# Designing a minibinder against a GNAT family N-acetyltransferase

The target is a GNAT family N-acetyltransferase from Actinomycetes.

Target sequence: MPTQWFELEEPDDYLDLEITEPERAFVEALRSHTAQWPSQGAGGEISRPETGDALLAYITLSDPETPLSLIDIGVHLSGDQLRGDRLHNQLFTLPDRPSAWALNAEGRPQELARRTAEWMRTALHRPVVLYVWLHDGYAYAARYAFADRDETLSQLYNRQYAPDGQAEALTEAGHAHGRGWIQTTGLPTPDLYLHIRGNLDRAALPSGIRATTQRGPIAGVWYE

Starting binder sequence: PITLEEFLDIVDLYPLTSGEARELLEEVPDLTEETKEELLEAIAKKSEEMFRQIISAIEKRLS

The predicted pose of the binder on its target:
Amino acid sequence: MPTQWFELEEPDDYLDLEITEPERAFVEALRSHTAQWPSQGAGGEISRPETGDALLAYITLSDPETPLSLIDIGVHLSGDQLRGDRLHNQLFTLPDRPSAWALNAEGRPQELARRTAEWMRTALHRPVVLYVWLHDGYAYAARYAFADRDETLSQLYNRQYAPDGQAEALTEAGHAHGRGWIQTTGLPTPDLYLHIRGNLDRAALPSGIRATTQRGPIAGVWYE
Amino acid sequence: PITLEEFLDIVDLYPLTSGEARELLEEVPDLTEETKEELLEAIAKKSEEMFRQIISAIEKRLS
């Protein structure tokens, strides 16, 4: 586990990535701006995506009890231009349609690193919850979400435990992706939630929803 | 057929089995076989782990 954000394991890792001098300045400044961040459950990565010439810096937000990636958030540095957004899984490419919280900046490496760190810190504080739907005592659906704006991070629907006929009705009503991946946005109000990480005070939870076990993902980290 | 972007949007949001991922990826044009296998290998491993951990977390938190 890295002890510092954006840590490179060996001094010659910069050479393997073919890091230019401005890119080195960016990375060193980013490491400096993130040096006091809590190290638990974090690391950040510096790499090059398979496509394009940009330098990639990204972080992964996960459920700390189930170390599954929920979202990758990062920046592509190309010359003096910086573009940041959620990143597509596996390829770390920027989405065709920018998110509402995308970062766009131009400037010197040190300023771009400062803006990257601020932008990432904001994302790390966003409330993440796991919503759960129950039927006959079994969990049949779950959704990880940024709870401040109800943005889905990852979702699961288990037809075996769902109410009879529900999946078919949801598909008919247009609440399915592709060939039947059910969108949990079409479900009734979730039965309960768990606080996963981030600042729950910023959440817009459904009225009257019950917490199952209230805990922060890492005690005292990113609550504020 | 679907675009790579559409494929990635699905795999960002859903834990797919490796069979589901393979079927969906076959609808994406213009990928080399090497790129397809790299995507499938990473998605299958992550998707299986995510699926098991999501189910386990739900069951653990309900007890």

All structures and binding outcomes here are computed predictions, and none has been tested by experiment.

## Candidate 1

Changing binder leucine 8 to isoleucine, glutamate 20 to glutamine and arginine 61 to asparagine is predicted to weaken binding. The model cannot place this candidate reliably. Originally, Leu8 rests against target His88 and Leu91, Glu20 lies against target Trp181, and Arg61 forms salt bridges with target Asp63 and Glu65. Any of these losses could matter. The starting sequence remains the working design.

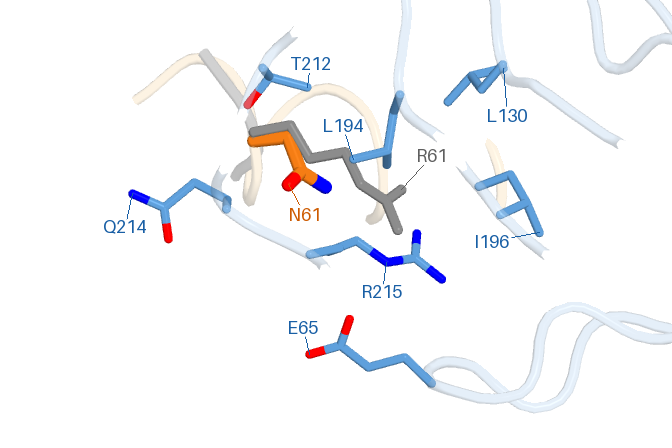
Arginine 61 to asparagine near target Glu65, Leu194 and Arg215, with the old side chain gray, the new one orange and target residues blue. Dashes in these pictures mark polar contacts in a single prediction; the description keeps to bonds found in a majority of the models.

## Candidate 2

Substituting tyrosine 14 to asparagine, in the loop after the binder's first helix, raises predicted affinity. Tyrosine makes extensive contact with target Gln155, His177, Trp181 and Ile182. Asparagine keeps only a hydrogen bond to Gln155 and contact with Trp181, but binder Leu13 and Leu62 now reach target Leu153 and Leu192. The smaller residue may let the binder settle better elsewhere. This becomes the working design.

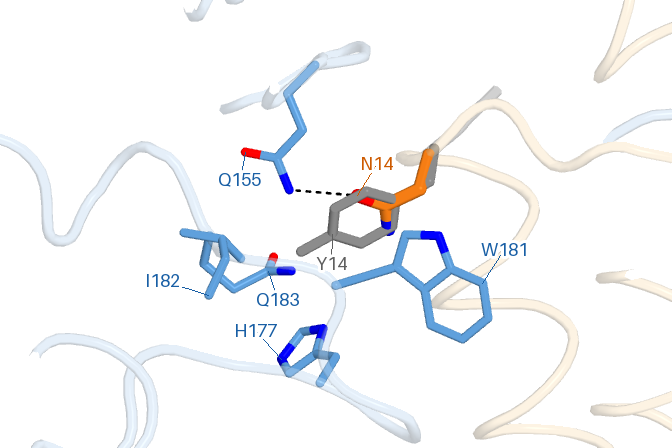
Tyrosine 14 to asparagine beside target Gln155, His177 and Trp181.

## Candidate 3

With glutamate 5 to alanine, in the first helix, the predicted effect is strongly negative. Glutamate hydrogen-bonds to target His88 and the backbone of Asp96, whereas alanine merely touches Asp96. Those bonds apparently outweigh any repulsion between the neighboring acidic side chains. Glu5 stays.

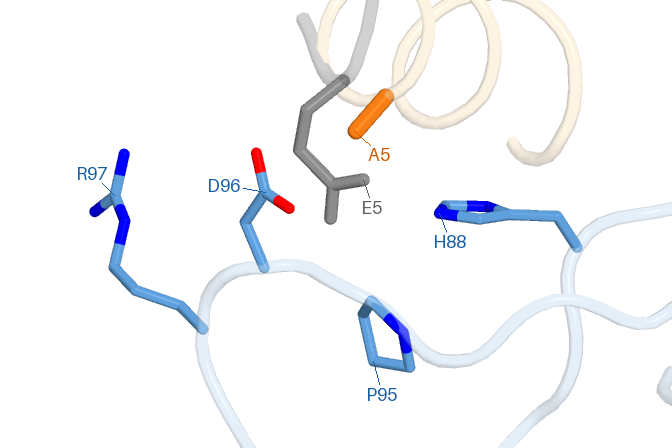
Glutamate 5 to alanine beside target His88, Pro95 and Asp96.

## Candidate 4

Together, aspartate 12 to glutamate, leucine 13 to glutamate and leucine 62 to alanine make the binder far less likely to bind, by the model. No dependable bound structure emerges. In the working design, Asp12 hydrogen-bonds to target His88 and the Asn89 backbone, while Leu13 and Leu62 meet target Leu153 and Leu192. Placing a charge against a hydrophobic surface could be costly, but the substitutions cannot be judged separately. All are dropped.

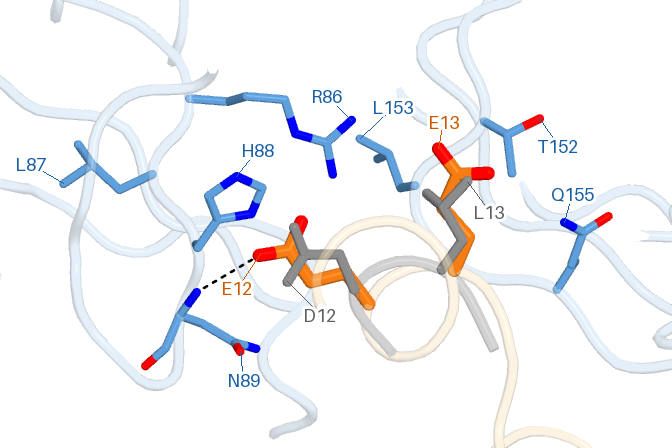
Aspartate 12 to glutamate and leucine 13 to glutamate near target His88, Asn89, Thr152 and Leu153.

## Candidate 5

This candidate changes glutamate 20 to aspartate, leucine 39 to tyrosine, glutamine 53 to serine and alanine 57 to leucine, and it scores far below the working design. Positions 20 and 39 still meet target Trp181 and Leu91. The short serine loses glutamine's hydrogen bond to target Thr66, and Leu57, like alanine, only grazes target Leu130 and Tyr144. The whole binder also shifts, which obscures the cause. None is kept.

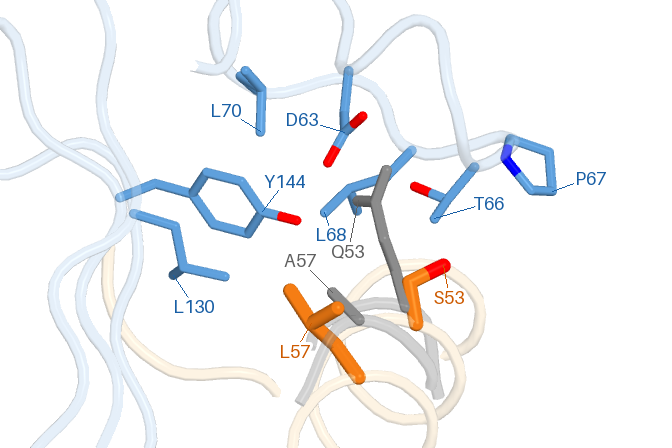
Glutamine 53 to serine and alanine 57 to leucine near target Thr66, Leu68, Leu130 and Tyr144.

## Candidate 6

Leucine 13 to glutamine, at the end of the first helix, lowers predicted affinity. The backbone hydrogen bond to target Gln155 and the contact with Thr152 survive, but contact with Leu153 disappears. A polar amide probably suits that hydrophobic neighbor less well, so leucine is retained.

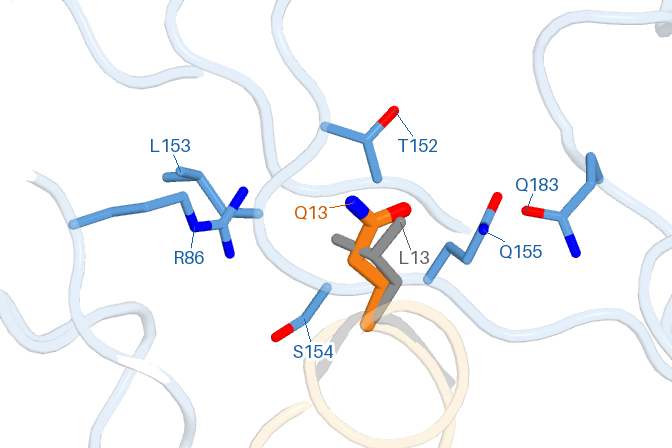
Leucine 13 to glutamine beside target Thr152, Leu153 and Gln155.

## Candidate 7

Changing isoleucine 10 to lysine, also in the first helix, is predicted to weaken binding sharply. Isoleucine lies against the rings of target His177 and Trp181. Lysine trades that packing for a hydrogen bond to His177, and binder Leu39 loses touch with target Leu91. The new bond seems a poor replacement for nonpolar contact, and Ile10 stays.

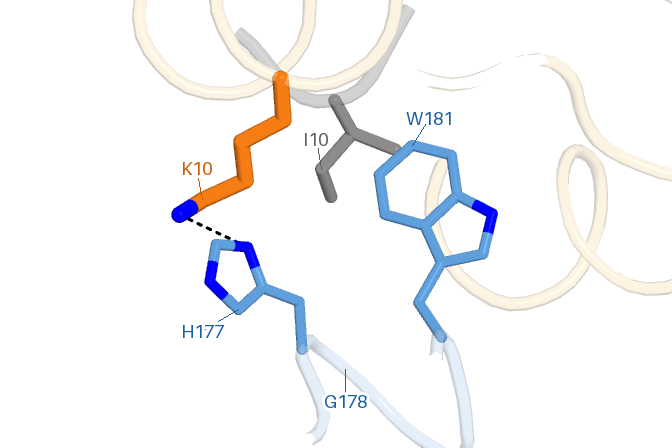
Isoleucine 10 to lysine beside target His177 and Trp181.

## Candidate 8

For leucine 24 to phenylalanine, in the second helix, predicted affinity is much lower. Leucine contacts target Trp181, but phenylalanine meets Gly178 instead, and binder Ile10 loses Trp181 too. The ring may be too bulky for the cluster around this tryptophan. The working design is unchanged.

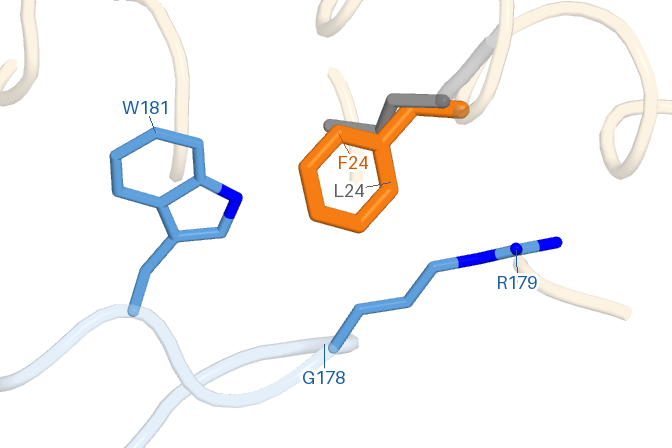
Leucine 24 to phenylalanine near target Gly178, Arg179 and Trp181.

## Candidate 9

Three substitutions in the third helix, alanine 42 to lysine, isoleucine 54 to phenylalanine and arginine 61 to phenylalanine, are together predicted to strengthen binding. Ala42 contributes little, whereas lysine forms a salt bridge with target Glu50. Phe54 keeps isoleucine's contacts with target Tyr144 and Leu156 and extends to Leu68, Leu130, Ala142, Ser154 and Gln155. Phe61 retains target Leu194 and adds Leu130, Val132 and Thr212.

Both rings plausibly cover this largely hydrophobic surface better, although this comparison cannot divide the credit. All three substitutions enter the working design.

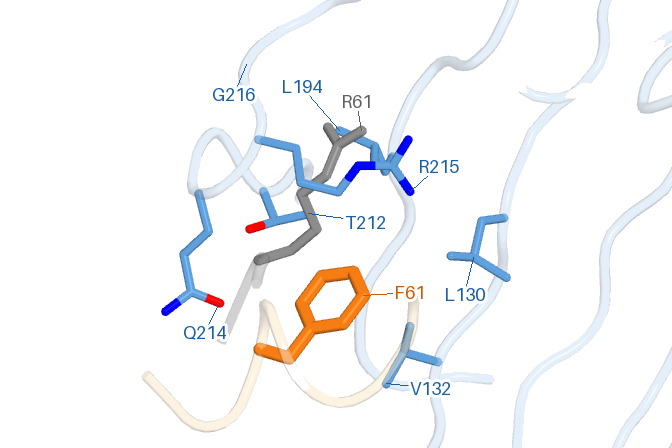
Arginine 61 to phenylalanine among target Leu130, Val132, Leu194 and Thr212.

## Candidate 10

Combining glutamate 5 to histidine, leucine 13 to tyrosine and lysine 60 to histidine has a negative predicted effect. His5 lacks glutamate's hydrogen bonds, and Tyr13 touches target Arg86 instead of Leu153. His60 gains a backbone hydrogen bond to target Gly216. The losses echo candidates 3 and 6 and may outweigh that gain. The set is discarded.

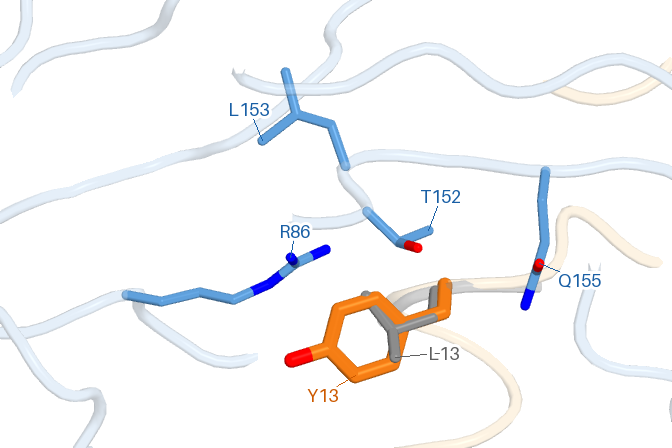
Leucine 13 to tyrosine near target Arg86, Thr152 and Leu153.

## Candidate 11

With phenylalanine 54 to leucine, the binder scores below the working design. Leucine still meets target Tyr144, Gln155 and Leu156 but no longer reaches Leu68, Leu130, Ala142 or Ser154. Hydrophobicity alone seems insufficient here, and the ring's size and shape probably matter. Phe54 stays.

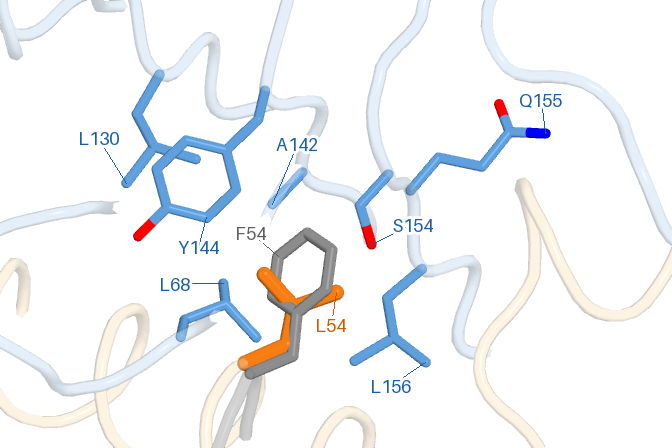
Phenylalanine 54 to leucine among target Leu68, Leu130, Tyr144 and Leu156.

## Candidate 12

Asparagine 14 to phenylalanine, lysine 42 to isoleucine, phenylalanine 54 to isoleucine and serine 63 to arginine together lower predicted affinity greatly. Phe14 adds contacts around target Trp181 but cannot make asparagine's hydrogen bond to Gln155. Ile42 gives up the salt bridge to target Glu50, Ile54 covers as little as leucine does, and Arg63 finds no lasting partner. Several losses probably add up, and nothing is carried forward.

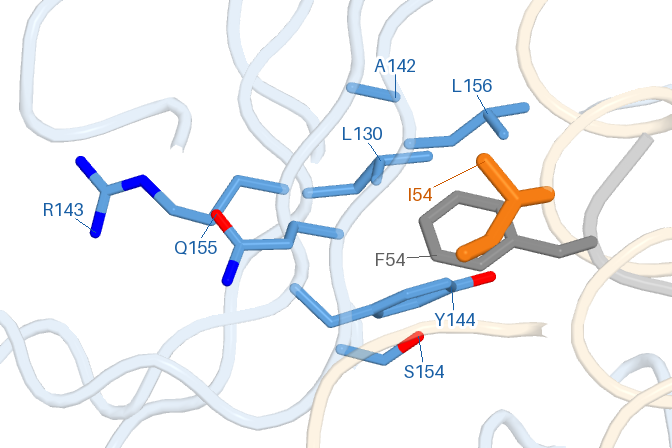
Phenylalanine 54 to isoleucine among target Leu130, Ala142, Tyr144 and Leu156.

## Candidate 13

After aspartate 12 to serine, leucine 13 to glutamine and lysine 60 to glutamate, the binder is less likely to bind, by the model. Ser12 keeps a hydrogen bond to the target's Asn89 backbone but loses the salt bridge with Arg86 and the bond to His88. Gln13 again misses target Leu153, while Glu60 loses lysine's contact with target Arg215 and only brushes Gln214. Only the glutamine has been shown unfavorable alone. The working design stands.

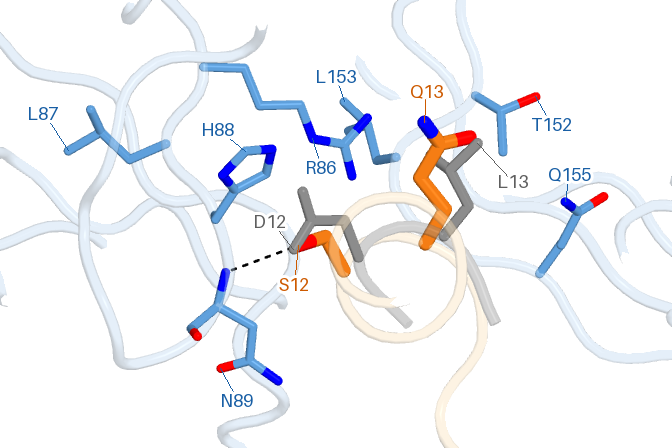
Aspartate 12 to serine and leucine 13 to glutamine near target Arg86, His88, Asn89 and Leu153.

## Candidate 14

Phenylalanine 54 to tyrosine is predicted to weaken binding. Tyrosine preserves most of the ring's contacts and hydrogen-bonds to the backbone of target Ala142, but it loses Leu130. The bond may not repay the cost of fitting a polar hydroxyl into this mostly nonpolar site. Phenylalanine is retained.

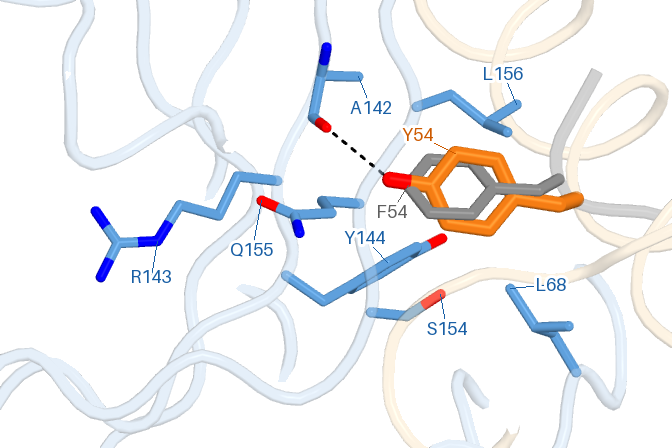
Phenylalanine 54 to tyrosine among target Leu68, Ala142, Tyr144 and Leu156.

## Candidate 15

The predicted effect of lysine 46 to tryptophan, phenylalanine 51 to arginine, lysine 60 to glutamate and serine 63 to aspartate is positive. In the third helix, Trp46 extends lysine's contact with target Gln90 to Asn89, while Arg51 largely gives up target Leu156. Glu60 forms a salt bridge with target Arg215 and a backbone hydrogen bond to Gln214. The binder's terminal Asp63, like serine, hardly engages the target.

An acid beside Arg215 makes chemical sense, but Glu60 forms no such bridge in candidate 13, so its benefit may depend on the accompanying substitutions. All four join the working design.

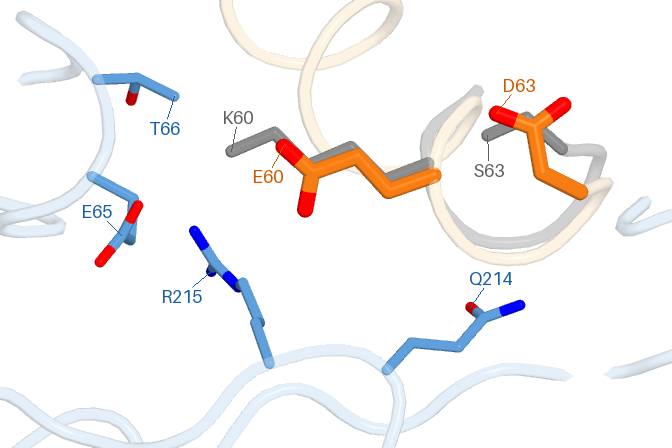
Lysine 60 to glutamate and serine 63 to aspartate near target Gln214 and Arg215.

## Candidate 16

With glutamate 5 to proline, isoleucine 58 to valine and leucine 62 to isoleucine, the binder scores below the working design. Positions 58 and 62 keep their contacts with target Ala142 and Tyr138. Proline loses glutamate's hydrogen bonds and may disturb the helix, and binder Ile10 parts from target Trp181. Position 5 is a likely cause, though it is not isolated. The substitutions are rejected.

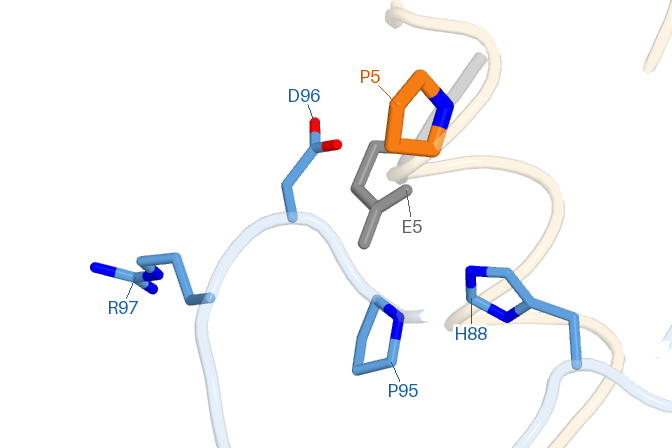
Glutamate 5 to proline beside target His88, Pro95 and Asp96.

## The final design

Candidate 15 is the best overall, combining its substitutions with those of candidates 2 and 9. Its interface is modelled with confidence, and its predicted affinity is far higher than that of the starting binder.

Final binder sequence: PITLEEFLDIVDLNPLTSGEARELLEEVPDLTEETKEELLEKIAKWSEEMRRQFISAIEEFLD

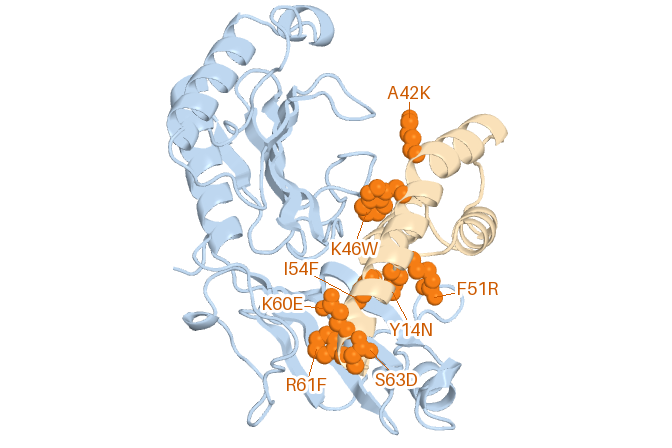
The final complex, with the target pale blue, the binder pale orange and side chains that differ from the start as orange spheres.

## What this target wants from a binder

The predictions favor nonpolar side chains of well-matched size. Binder position 54 does best with phenylalanine, spanning target Leu68, Leu130, Tyr144 and Leu156; smaller side chains and tyrosine fare worse. Ile10 and Leu24 suit target Trp181, and Leu13 suits target Leu153. The model disfavors lysine at 10, phenylalanine at 24 and polar replacements at 13.

Among polar residues, the predictions favor Glu5, bonded to target His88 and the Asp96 backbone, and a compact Asn14, bonded to target Gln155. Asp12 also appears worth preserving beside target His88 and Asn89, although it is never changed alone.

Other favored residues are supported only in combination: Phe61 against target Leu130, Val132 and Leu194, Trp46 against target Asn89 and Gln90, and Lys42 and Glu60 opposite target Glu50 and Arg215. Throughout, the predictions argue against giving up well-fitted hydrophobic contact merely to gain a hydrogen bond.